# Shaping an antibody Fv against an LprI family lysozyme inhibitor

The target is an LprI family lysozyme inhibitor, or possibly one domain of it, from an unclassified Anaerobiospirillum. All structures and binding outcomes here come from computation, not from laboratory measurement.

Target: MKKIICAAVCGAALFSASASSAELSAAYQKCLDESGGVTAAMLDCVVTESEIQDKELNRIYGLLMKSPDVEQATKDKIKAHQRAWIKYRNSAYEVFQTIEGTMYRFSGAENDLQILVRQVTFLESIAYSTGVLQ

Starting design: VH: QVQLKESGPGILQPSQTLSLTCSFSGFSSPPLIYQASWIRQPSGKGLEWLAHIEGEDKKYYNPSLKSRLKISKDTSNNQVFLKITSVDTADTATYYCVQTIRLYWGQGTSVTVSS VL: DIVLTQSPGSLAVSLGQRATISCRASESLLYDGENWLHWYQQKPGQPPKLLIYRASNRASGIPDRFSGSGSRTDFTLTINPVEADDVATYYCQQTKSFPYTFGAGTKLEIK

The two are predicted to dock like this:
């Protein structure tokens, strides 16, 4: 009998926080579960969470732009990146707007929420790297 | 919460083109800026829907005004625009932009077409 | 076009009493499990303020004394109890179909 089976279990002790991948609020999933599959109610959940995440994005961006610990050249690059990211975000949403069916308005908004959460994570990473956040 | 602010010329003369801008504050999600309407209200009168945008190819117009209306957007600057050509005194009103998913309204901008 | 008929055109209600405003649609506003009828309050010099969305859902910050009911073609806004601050014009709006349309409004006054 092979006893190698348990030896392939690596990485459990390397449980790094994958929080950079998704920081959606617990309320978001609860909202979706309670929506009963009604598209308007599900879209309400997405928009509510998007407002929370957009506030967080603006908060971190503001901290970076006002911090004396961030060099002006770095601030300029972050600003240019945010402008490019807004264009990326908008073009991604436009793809979903071409797909037929009312359900794809929800899917487009949910995908946009994921793009937004990833950007929050990105600015957090910069804020930690520059010492703006601990 | 997203904030909307309308801007326009205030006063213009008959036959001119009315140009209106709706600015969304902050970093706004595309659903919040891609689903917007323009609505107007003459002083002491009811509300009249003018136009709606929810994508480059998804523009909708009030049929009674359609030939004079053009709605557009600039998502890089979080702005939605409305143009009304060949204005006359009947176009005198307060103009509102409205985000139509959550029904967020701007404060309105007053437009007077002087004879 | 969907026509919205509000009644009454105006009403006067004593403080503490109930006010009822009707909105009737020329065709059903039911779509995808929701009724696409909204209620607004408007005071002079101000934009319309959302009270009720999709027939029966109270907007954020709107007190419990405002409620919406109805489905399909017949909708009601109820204000109970009426307070002095409720003096305004009330509008219904449909967003089921383009062109989006509004009722003609109902003026509420205190008796």
């Amino acid at each position: 009998m092979k006893k190698i089976i348990c030896a392939a279990v690596c990485g459990a002790a390397l449980f790094s926080a994958s929080a950079s991948s998704a920081e959606l609020s617990a309320a978001y999933q609860k909202c979706l579960d309670e929506s009963g599959g009604v598209t308007a109610a599900m879209l309400d959940c997405v928009v509510t969470e998007s407002e929370i995440q957009d506030k967080e994005l603006n908060r971190i961006y503001g901290l970076l732009m006002k911090s004396p610990d961030v060099e002006q050249a770095t601030k300029d690059k972050i600003k240019a990146h945010q402008r490019a990211w807004i264009k990326y975000r908008n073009s991604a949403y436009e793809v979903f707007q071409t797909i037929e069916g009312t359900m794809y308005r929800f899917s487009g908004a949910e995908n946009d929420l994921q793009i937004l959460v990833r950007q929050v994570t990105f600015l957090e990473s910069i804020a930690y790297s520059t010492g703006v956040l601990q | 919460q997203v904030q909307l602010k309308e801007s326009g010329p205030g006063i213009l003369q008959p036959s001119q083109t009315l140009s209106l801008t709706c600015s969304f504050s902050g970093f706004s999600s595309p659903p919040l800026i891609y689903q917007a309407s323009w609505i107007r209200q003459p002083s002491g009168k009811g509300l009249e829907w003018l136009a709606h945008i929810e994508g480059e190819d998804k523009k909708y117009y009030n049929p009674s005004l359609k030939s004079r209306l053009k709605i557009s957007k600039d998502t890089s600057n979080n702005q939605v625009f409305l143009k009304i050509t060949s204005v006359d005194t009947a176009d005198t009103a307060t103009y509102y932009c409205v985000q139509t998913i959550r029904l967020y309204w701007g404060q309105g901008t007053s437009v007077t077409v002087s004879s | 076009d969907i026509v919205l008929t509000q009644s009454p055109g105006s009403l006067a209600v004593s403080l503490g009493q109930r006010a009822t405003i009707s909105c009737r649609a020329s065709e059903s506003l039911l779509y995808d499990g929701e009724n696409w009828l909204h209620w607004y309050q408007q005071k002079p010099g101000q934009p319309p303020k959302l009270l009720i969305y999709r027939a029966s859902n109270r907007a954020s910050g709107i007190p419990d004394r405002f409620s919406g009911s109805g489905s399909r073609t017949d909708f009601t806004l109820t204000i109970n109890p009426v307070e002095a601050d409720d003096v305004a014009t009330y509008y219904c709006q449909q967003t089921k179909s383009f062109p989006y349309t509004f009722g003609a409004g109902t003026k509420l006054e205190i008796k």

Residues are numbered sequentially along each chain. The Fv sits on a mostly helical surface. Its CDR-H1 loop lies across target I86, R89 and Y93, CDR-H3 meets the stretch from target L43 to E51, and the light chain covers target V38 to D44.

## 1. Heavy-chain I101E, light-chain D32V and R54N

Heavy-chain I101 packs on target L43. Light-chain D32 hydrogen-bonds to target T39, and light-chain R54 rests on target A40 while forming a salt bridge with D44. Will the target be bound less tightly after these mutations?

Yes, far less tightly, by prediction, with no reliable pose. Putting charge beside a leucine and removing polar partners could each contribute.

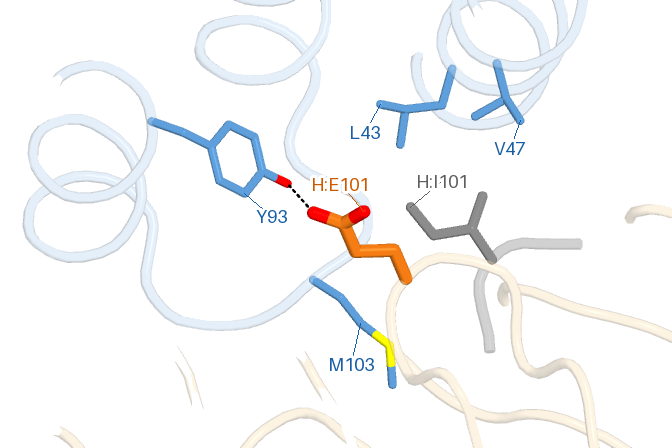
Heavy-chain I101E near target L43 and V47, with the old side chain gray, the new one orange and target residues blue. Here and below, any dashes link polar atoms that lie close in one sampled model; the text follows the consensus of the predictions, so the two can differ.

## 2. Heavy-chain F27W and Y104W, light-chain R54Y

Heavy-chain F27 contacts target N58, Y61 and I86, heavy-chain Y104 hydrogen-bonds to target E51, and light-chain R54 pairs with target D44. Would this variant bind any differently from the running best?

Yes, much more weakly, according to the model, which finds no convincing placement. The bulky rings may fit poorly, and tyrosine cannot supply arginine's charge.

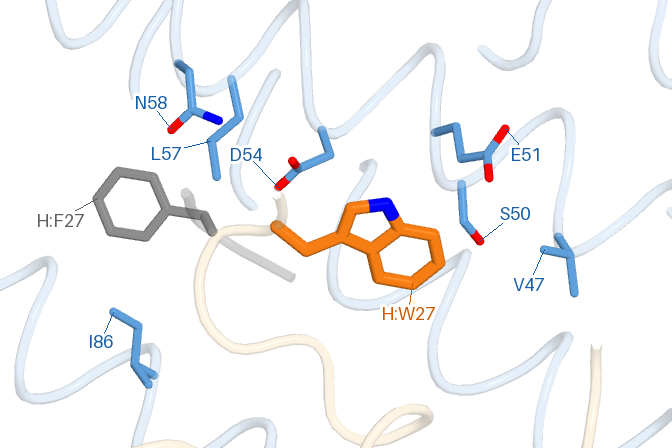
Heavy-chain F27W with target D54, N58 and I86.

## 3. Heavy-chain S29N and Y34R, light-chain R54M

Heavy-chain S29 hydrogen-bonds to target R89, heavy-chain Y34 meets target Y93 and E94, and light-chain R54 bridges to target D44. Are these mutations harmful or helpful?

Very harmful to predicted binding, apparently, and the pose is uncertain. Methionine keeps much of arginine's length without its charge, though the other mutations may share the blame.

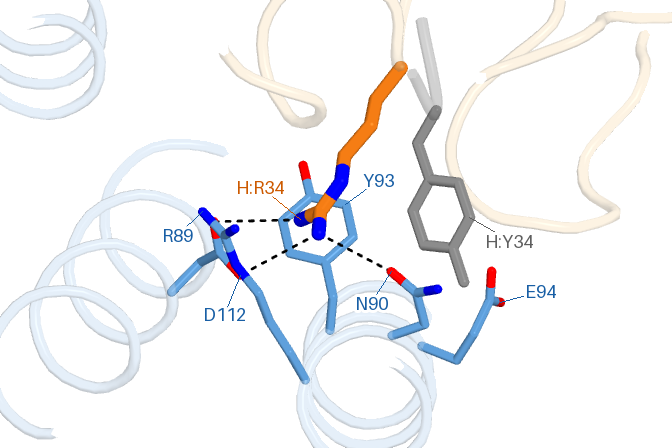
Heavy-chain Y34R with target R89, Y93 and E94.

## 4. Heavy-chain F27W and S29D, light-chain Y53G

Heavy-chain F27 lies against target N58, Y61 and I86, and heavy-chain S29 bonds to target R89. Light-chain Y53 only grazes target D44. Is this variant likely to strengthen binding?

No, it is predicted to weaken it greatly. Aspartate might seem a natural partner for target R89, but no dependable pose emerges to show such a pair or explain the loss.

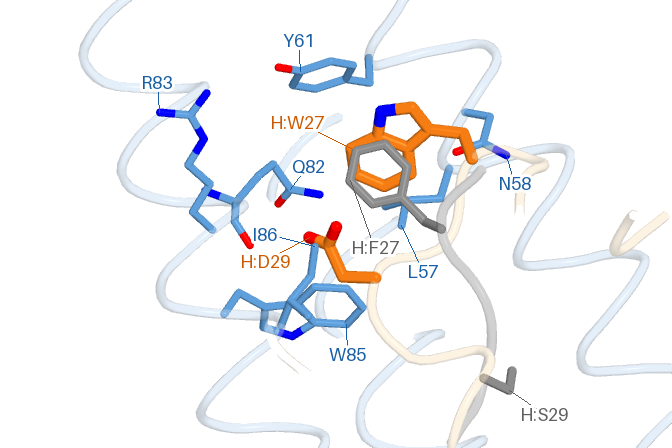
Heavy-chain F27W and S29D, overlaid on the earlier pose, with target N58, Y61 and I86.

## 5. Heavy-chain S29D and P31M, light-chain Y31Q

Heavy-chain S29 contacts target R89, heavy-chain P31 nestles against target Y93, A109 and D112, and light-chain Y31 brushes target T102. Should we worry about these mutations?

Yes, binding is predicted to worsen sharply, without a settled pose. Exchanging a compact, rigid proline for flexible methionine may disturb the loop.

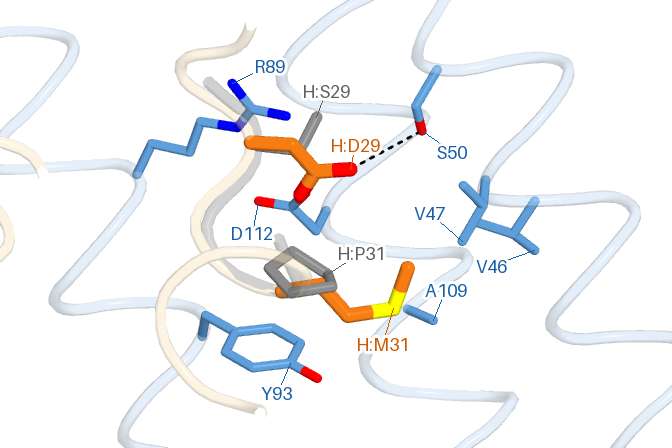
Heavy-chain P31M and S29D with target R89, Y93 and D112.

## 6. Heavy-chain E54H, I101F and R102K

On the heavy chain, E54 forms a salt bridge with target R105, I101 touches target L43, and R102 engages target V47, T48 and E51. Will the target be held less tightly?

Yes, the computed hold is far looser, and no pose is trustworthy. Histidine gives up a negative charge, phenylalanine adds bulk and lysine offers fewer hydrogen bonds. Any of these could matter.

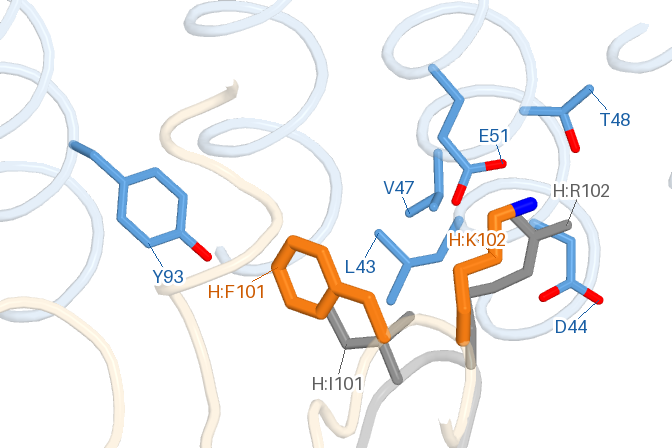
Heavy-chain R102K and I101F, overlaid on the earlier pose, with target L43, V47, T48 and E51.

## 7. Heavy-chain P30Y, E54S and K58N

Heavy-chain P30 packs against target R89, N90, Y93 and D112. Heavy-chain E54 pairs with target R105, while heavy-chain K58 skims target Q97. Would these mutations change binding?

Yes, it is expected to be much weaker, with no clear placement. Crowding from tyrosine and loss of the salt bridge are both plausible causes.

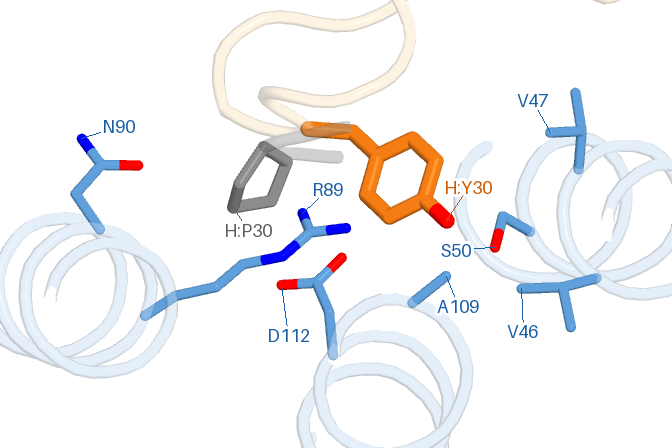
Heavy-chain P30Y with target R89, N90 and D112.

## 8. Heavy-chain G26P, F27N and I33L

On the heavy chain, G26 grazes target N58, F27 contacts target N58, Y61 and I86, and I33 has no steady partner. Is this combination harmful or helpful?

Helpful, the prediction says, and all three mutations enter the running best. Heavy-chain P26 and N27 touch the target only lightly, but heavy-chain L33 reaches target V47 and heavy-chain S28 gains hydrogen bonds to target D54 and N58. Heavy-chain P30 loses contacts as P31 picks up target R89. The loop appears to reseat, though no single mutation can be credited.

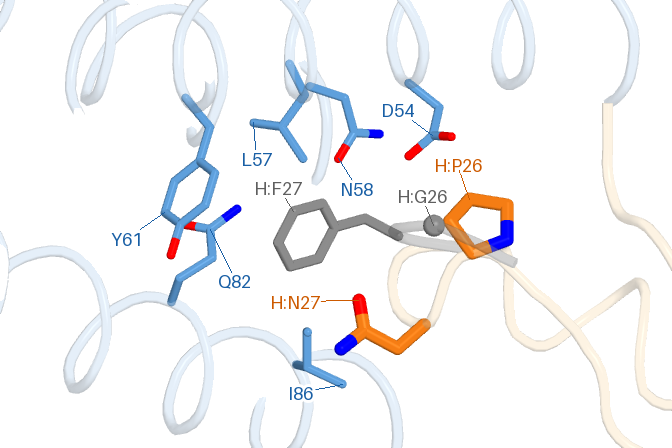
Heavy-chain F27N and G26P with target D54, N58 and I86.

## 9. Heavy-chain Y104F

This tyrosine hydrogen-bonds to target E51. Is phenylalanine likely to strengthen binding?

No, modelled binding drops steeply. The ring makes no lasting contact, and a new bond from heavy-chain K58 to the target Q97 backbone does not compensate. Only a hydroxyl is removed, so its bond to the glutamate probably matters greatly.

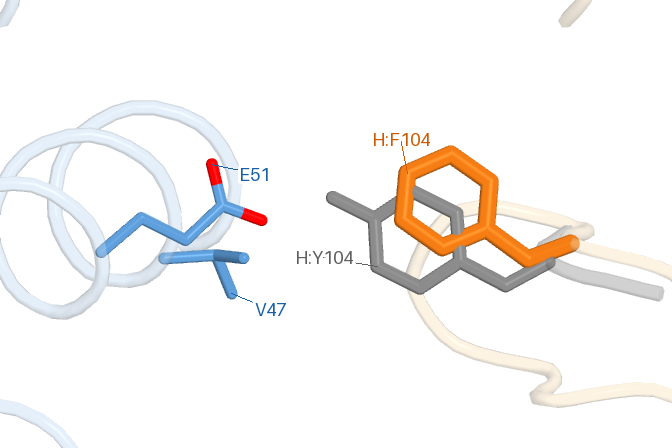
Heavy-chain Y104F with target V47 and E51.

## 10. Heavy-chain L32M, E54I and Y104S

On the heavy chain, L32 rests on target Y93, E54 bonds to target Q97 and R105, and Y104 to target E51. Is there reason to worry?

Yes, predicted binding is far poorer, and the pose is unresolved. Isoleucine cannot form a salt bridge, and serine's hydroxyl probably falls short of target E51.

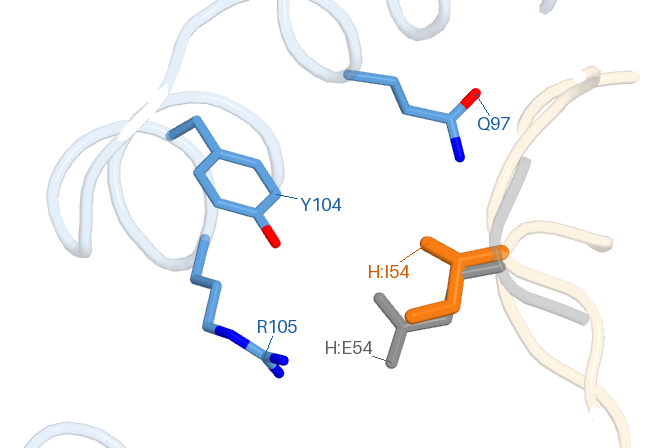
Heavy-chain E54I, overlaid on the earlier pose, with target Q97, Y104 and R105.

## 11. Heavy-chain P26A

The proline lightly touches target D54 and N58. Will the target be bound less tightly with alanine here?

Yes, much less tightly in the model. Alanine makes no steady contact. Heavy-chain L32 gains target A109, but heavy-chain E54 loses its salt bridge to target R105. Proline may matter by constraining the loop more than by touching the target.

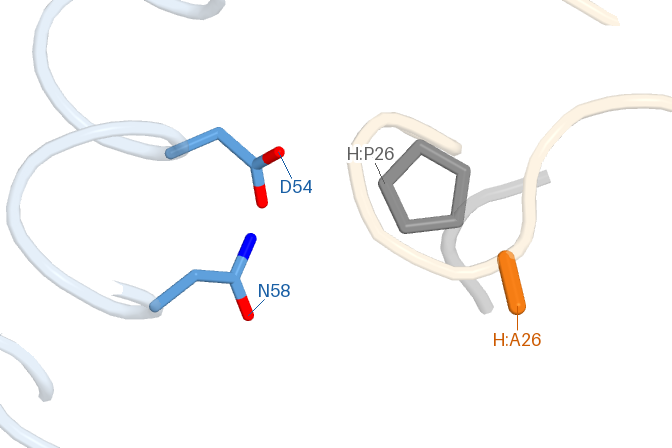
Heavy-chain P26A with target D54 and N58.

## 12. Heavy-chain Y34I

In the running best, this tyrosine only brushes target N90. Would isoleucine bind any differently?

Yes, more strongly, by prediction, so the mutation is kept. Isoleucine has no steady target contact, although heavy-chain Y104 now also packs on target E51. The benefit seems indirect, and the contacts do not fully explain it.

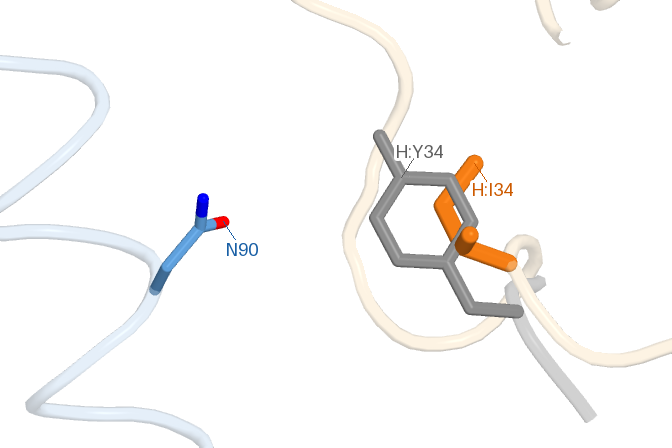
Heavy-chain Y34I with target N90.

## 13. Heavy-chain S28L, light-chain Y53F and R54L

Heavy-chain S28 hydrogen-bonds to target D54, N58 and R89. Light-chain Y53 grazes target D44, and light-chain R54 pairs with it. Are these mutations harmful or helpful?

Severely harmful, as computed. The pose shifts, heavy-chain L28 makes only glancing contacts, both new light-chain residues disengage, and heavy-chain Y104 leaves target E51. New bonds to the target backbone at T39 and D44 evidently cannot replace the lost polar network.

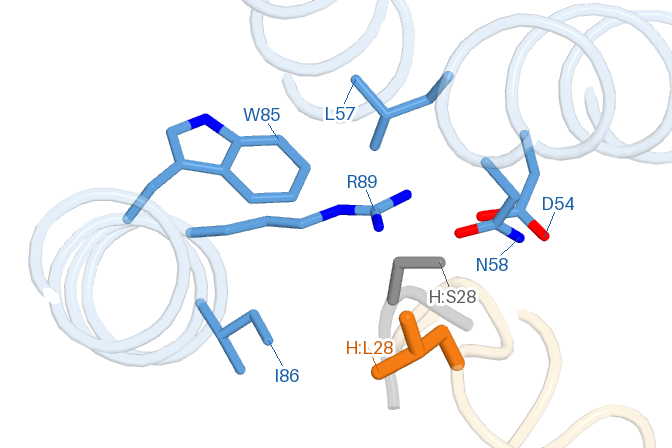
Heavy-chain S28L with target D54, N58 and R89.

## 14. Heavy-chain P26G and E56P, light-chain L30Y

Heavy-chain P26 now packs on target N58, while the other two residues have no steady partners. Is this variant likely to strengthen binding?

No, it is predicted to weaken it. None of the new residues holds a contact. Heavy-chain K58 gains a bond to target Y104, but heavy-chain Y104 stops packing on target E51. Glycine may loosen the loop, though its effect is not isolated.

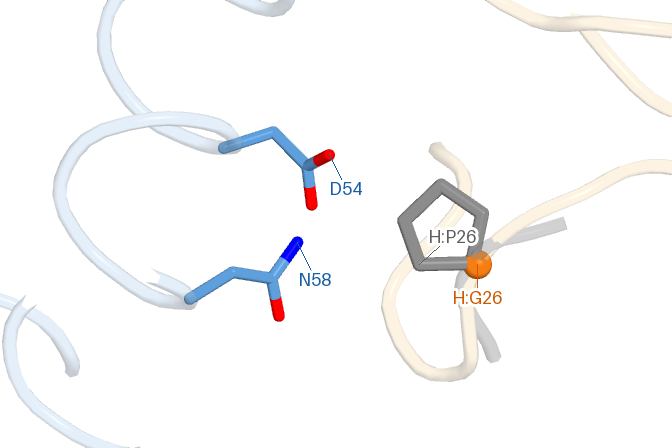
Heavy-chain P26G with target D54 and N58.

## 15. Light-chain R54F

The arginine lies on target A40 and forms a salt bridge with target D44. Should we worry about replacing it?

Yes, expected binding falls drastically, leaving no credible pose. This lone mutation suggests that the acidic site needs a positive partner, consistent with every other uncharged replacement tried here.

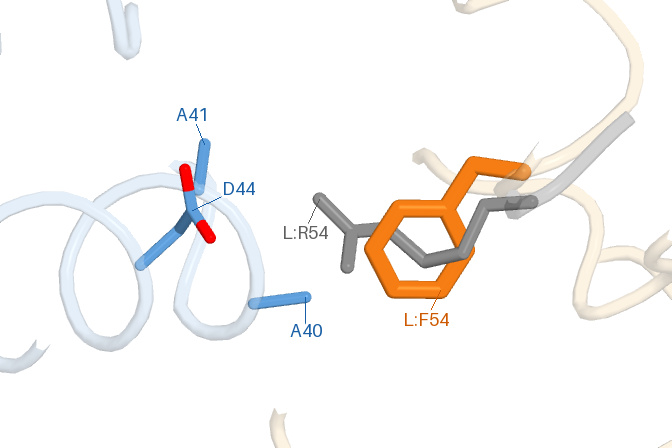
Light-chain R54F with target A40 and D44.

## 16. Heavy-chain N27E and L32Y, light-chain Y53R

Heavy-chain N27 grazes target I86, heavy-chain L32 packs on target Y93, and light-chain Y53 skims target D44. Will the target be bound less tightly?

No, more tightly, the model indicates, and all three mutations are kept. Heavy-chain Y32 spans target V47, Y93, A109 and D112 and hydrogen-bonds to target S50. Heavy-chain E27 packs on target I86, while light-chain R53 still only skims target D44. Some packing by heavy-chain P30 and Y104 is lost. The tyrosine's broad reach is a plausible explanation, but it is not tested alone.

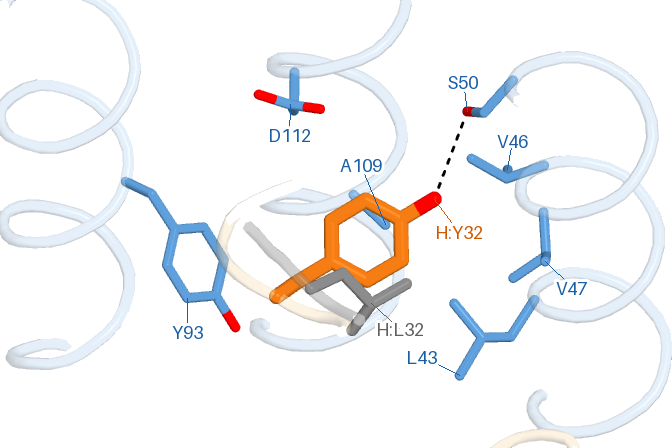
Heavy-chain L32Y with target V47, S50, Y93, A109 and D112.

## What does this target want from a binder?

The best design is variant 16, with a confidently modelled interface and far better predicted binding than the start. It carries heavy-chain G26P, F27E, L32Y, I33L and Y34I, plus light-chain Y53R.

Final design: VH: QVQLKESGPGILQPSQTLSLTCSFSPESSPPYLIQASWIRQPSGKGLEWLAHIEGEDKKYYNPSLKSRLKISKDTSNNQVFLKITSVDTADTATYYCVQTIRLYWGQGTSVTVSS VL: DIVLTQSPGSLAVSLGQRATISCRASESLLYDGENWLHWYQQKPGQPPKLLIRRASNRASGIPDRFSGSGSRTDFTLTINPVEADDVATYYCQQTKSFPYTFGAGTKLEIK

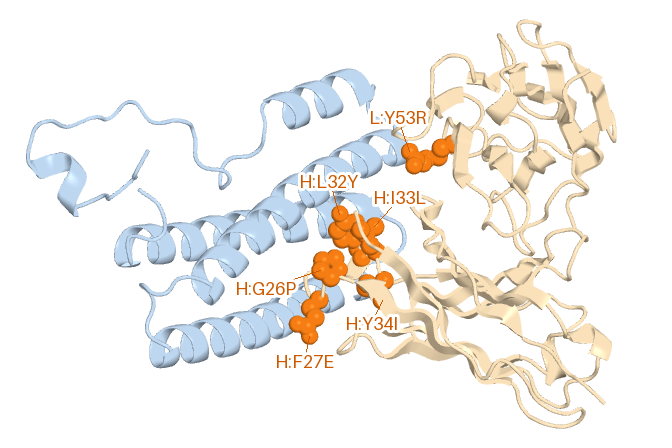
The whole final complex, with the target pale blue, the binder pale orange and side chains that differ from the start as orange spheres.

The predictions favor polar partners for the target's acidic residues: arginine at light-chain 54 for target D44, and tyrosine at heavy-chain 104 for target E51. Single mutations support both, as they do a rigid proline at heavy-chain 26 and isoleucine over tyrosine at heavy-chain 34.

With evidence only from combined mutations, they also favor heavy-chain S28 for target D54 and N58, heavy-chain E54 for target R105, and heavy-chain R102 for target D44 and T48. Packing comes from heavy-chain P31 and Y32 around target Y93, heavy-chain L33 on target V47, and heavy-chain I101 on target L43.

Above all, the predictions argue against trading the charged and hydrogen-bonding anchors for hydrophobic side chains, or giving up the proline at heavy-chain 26.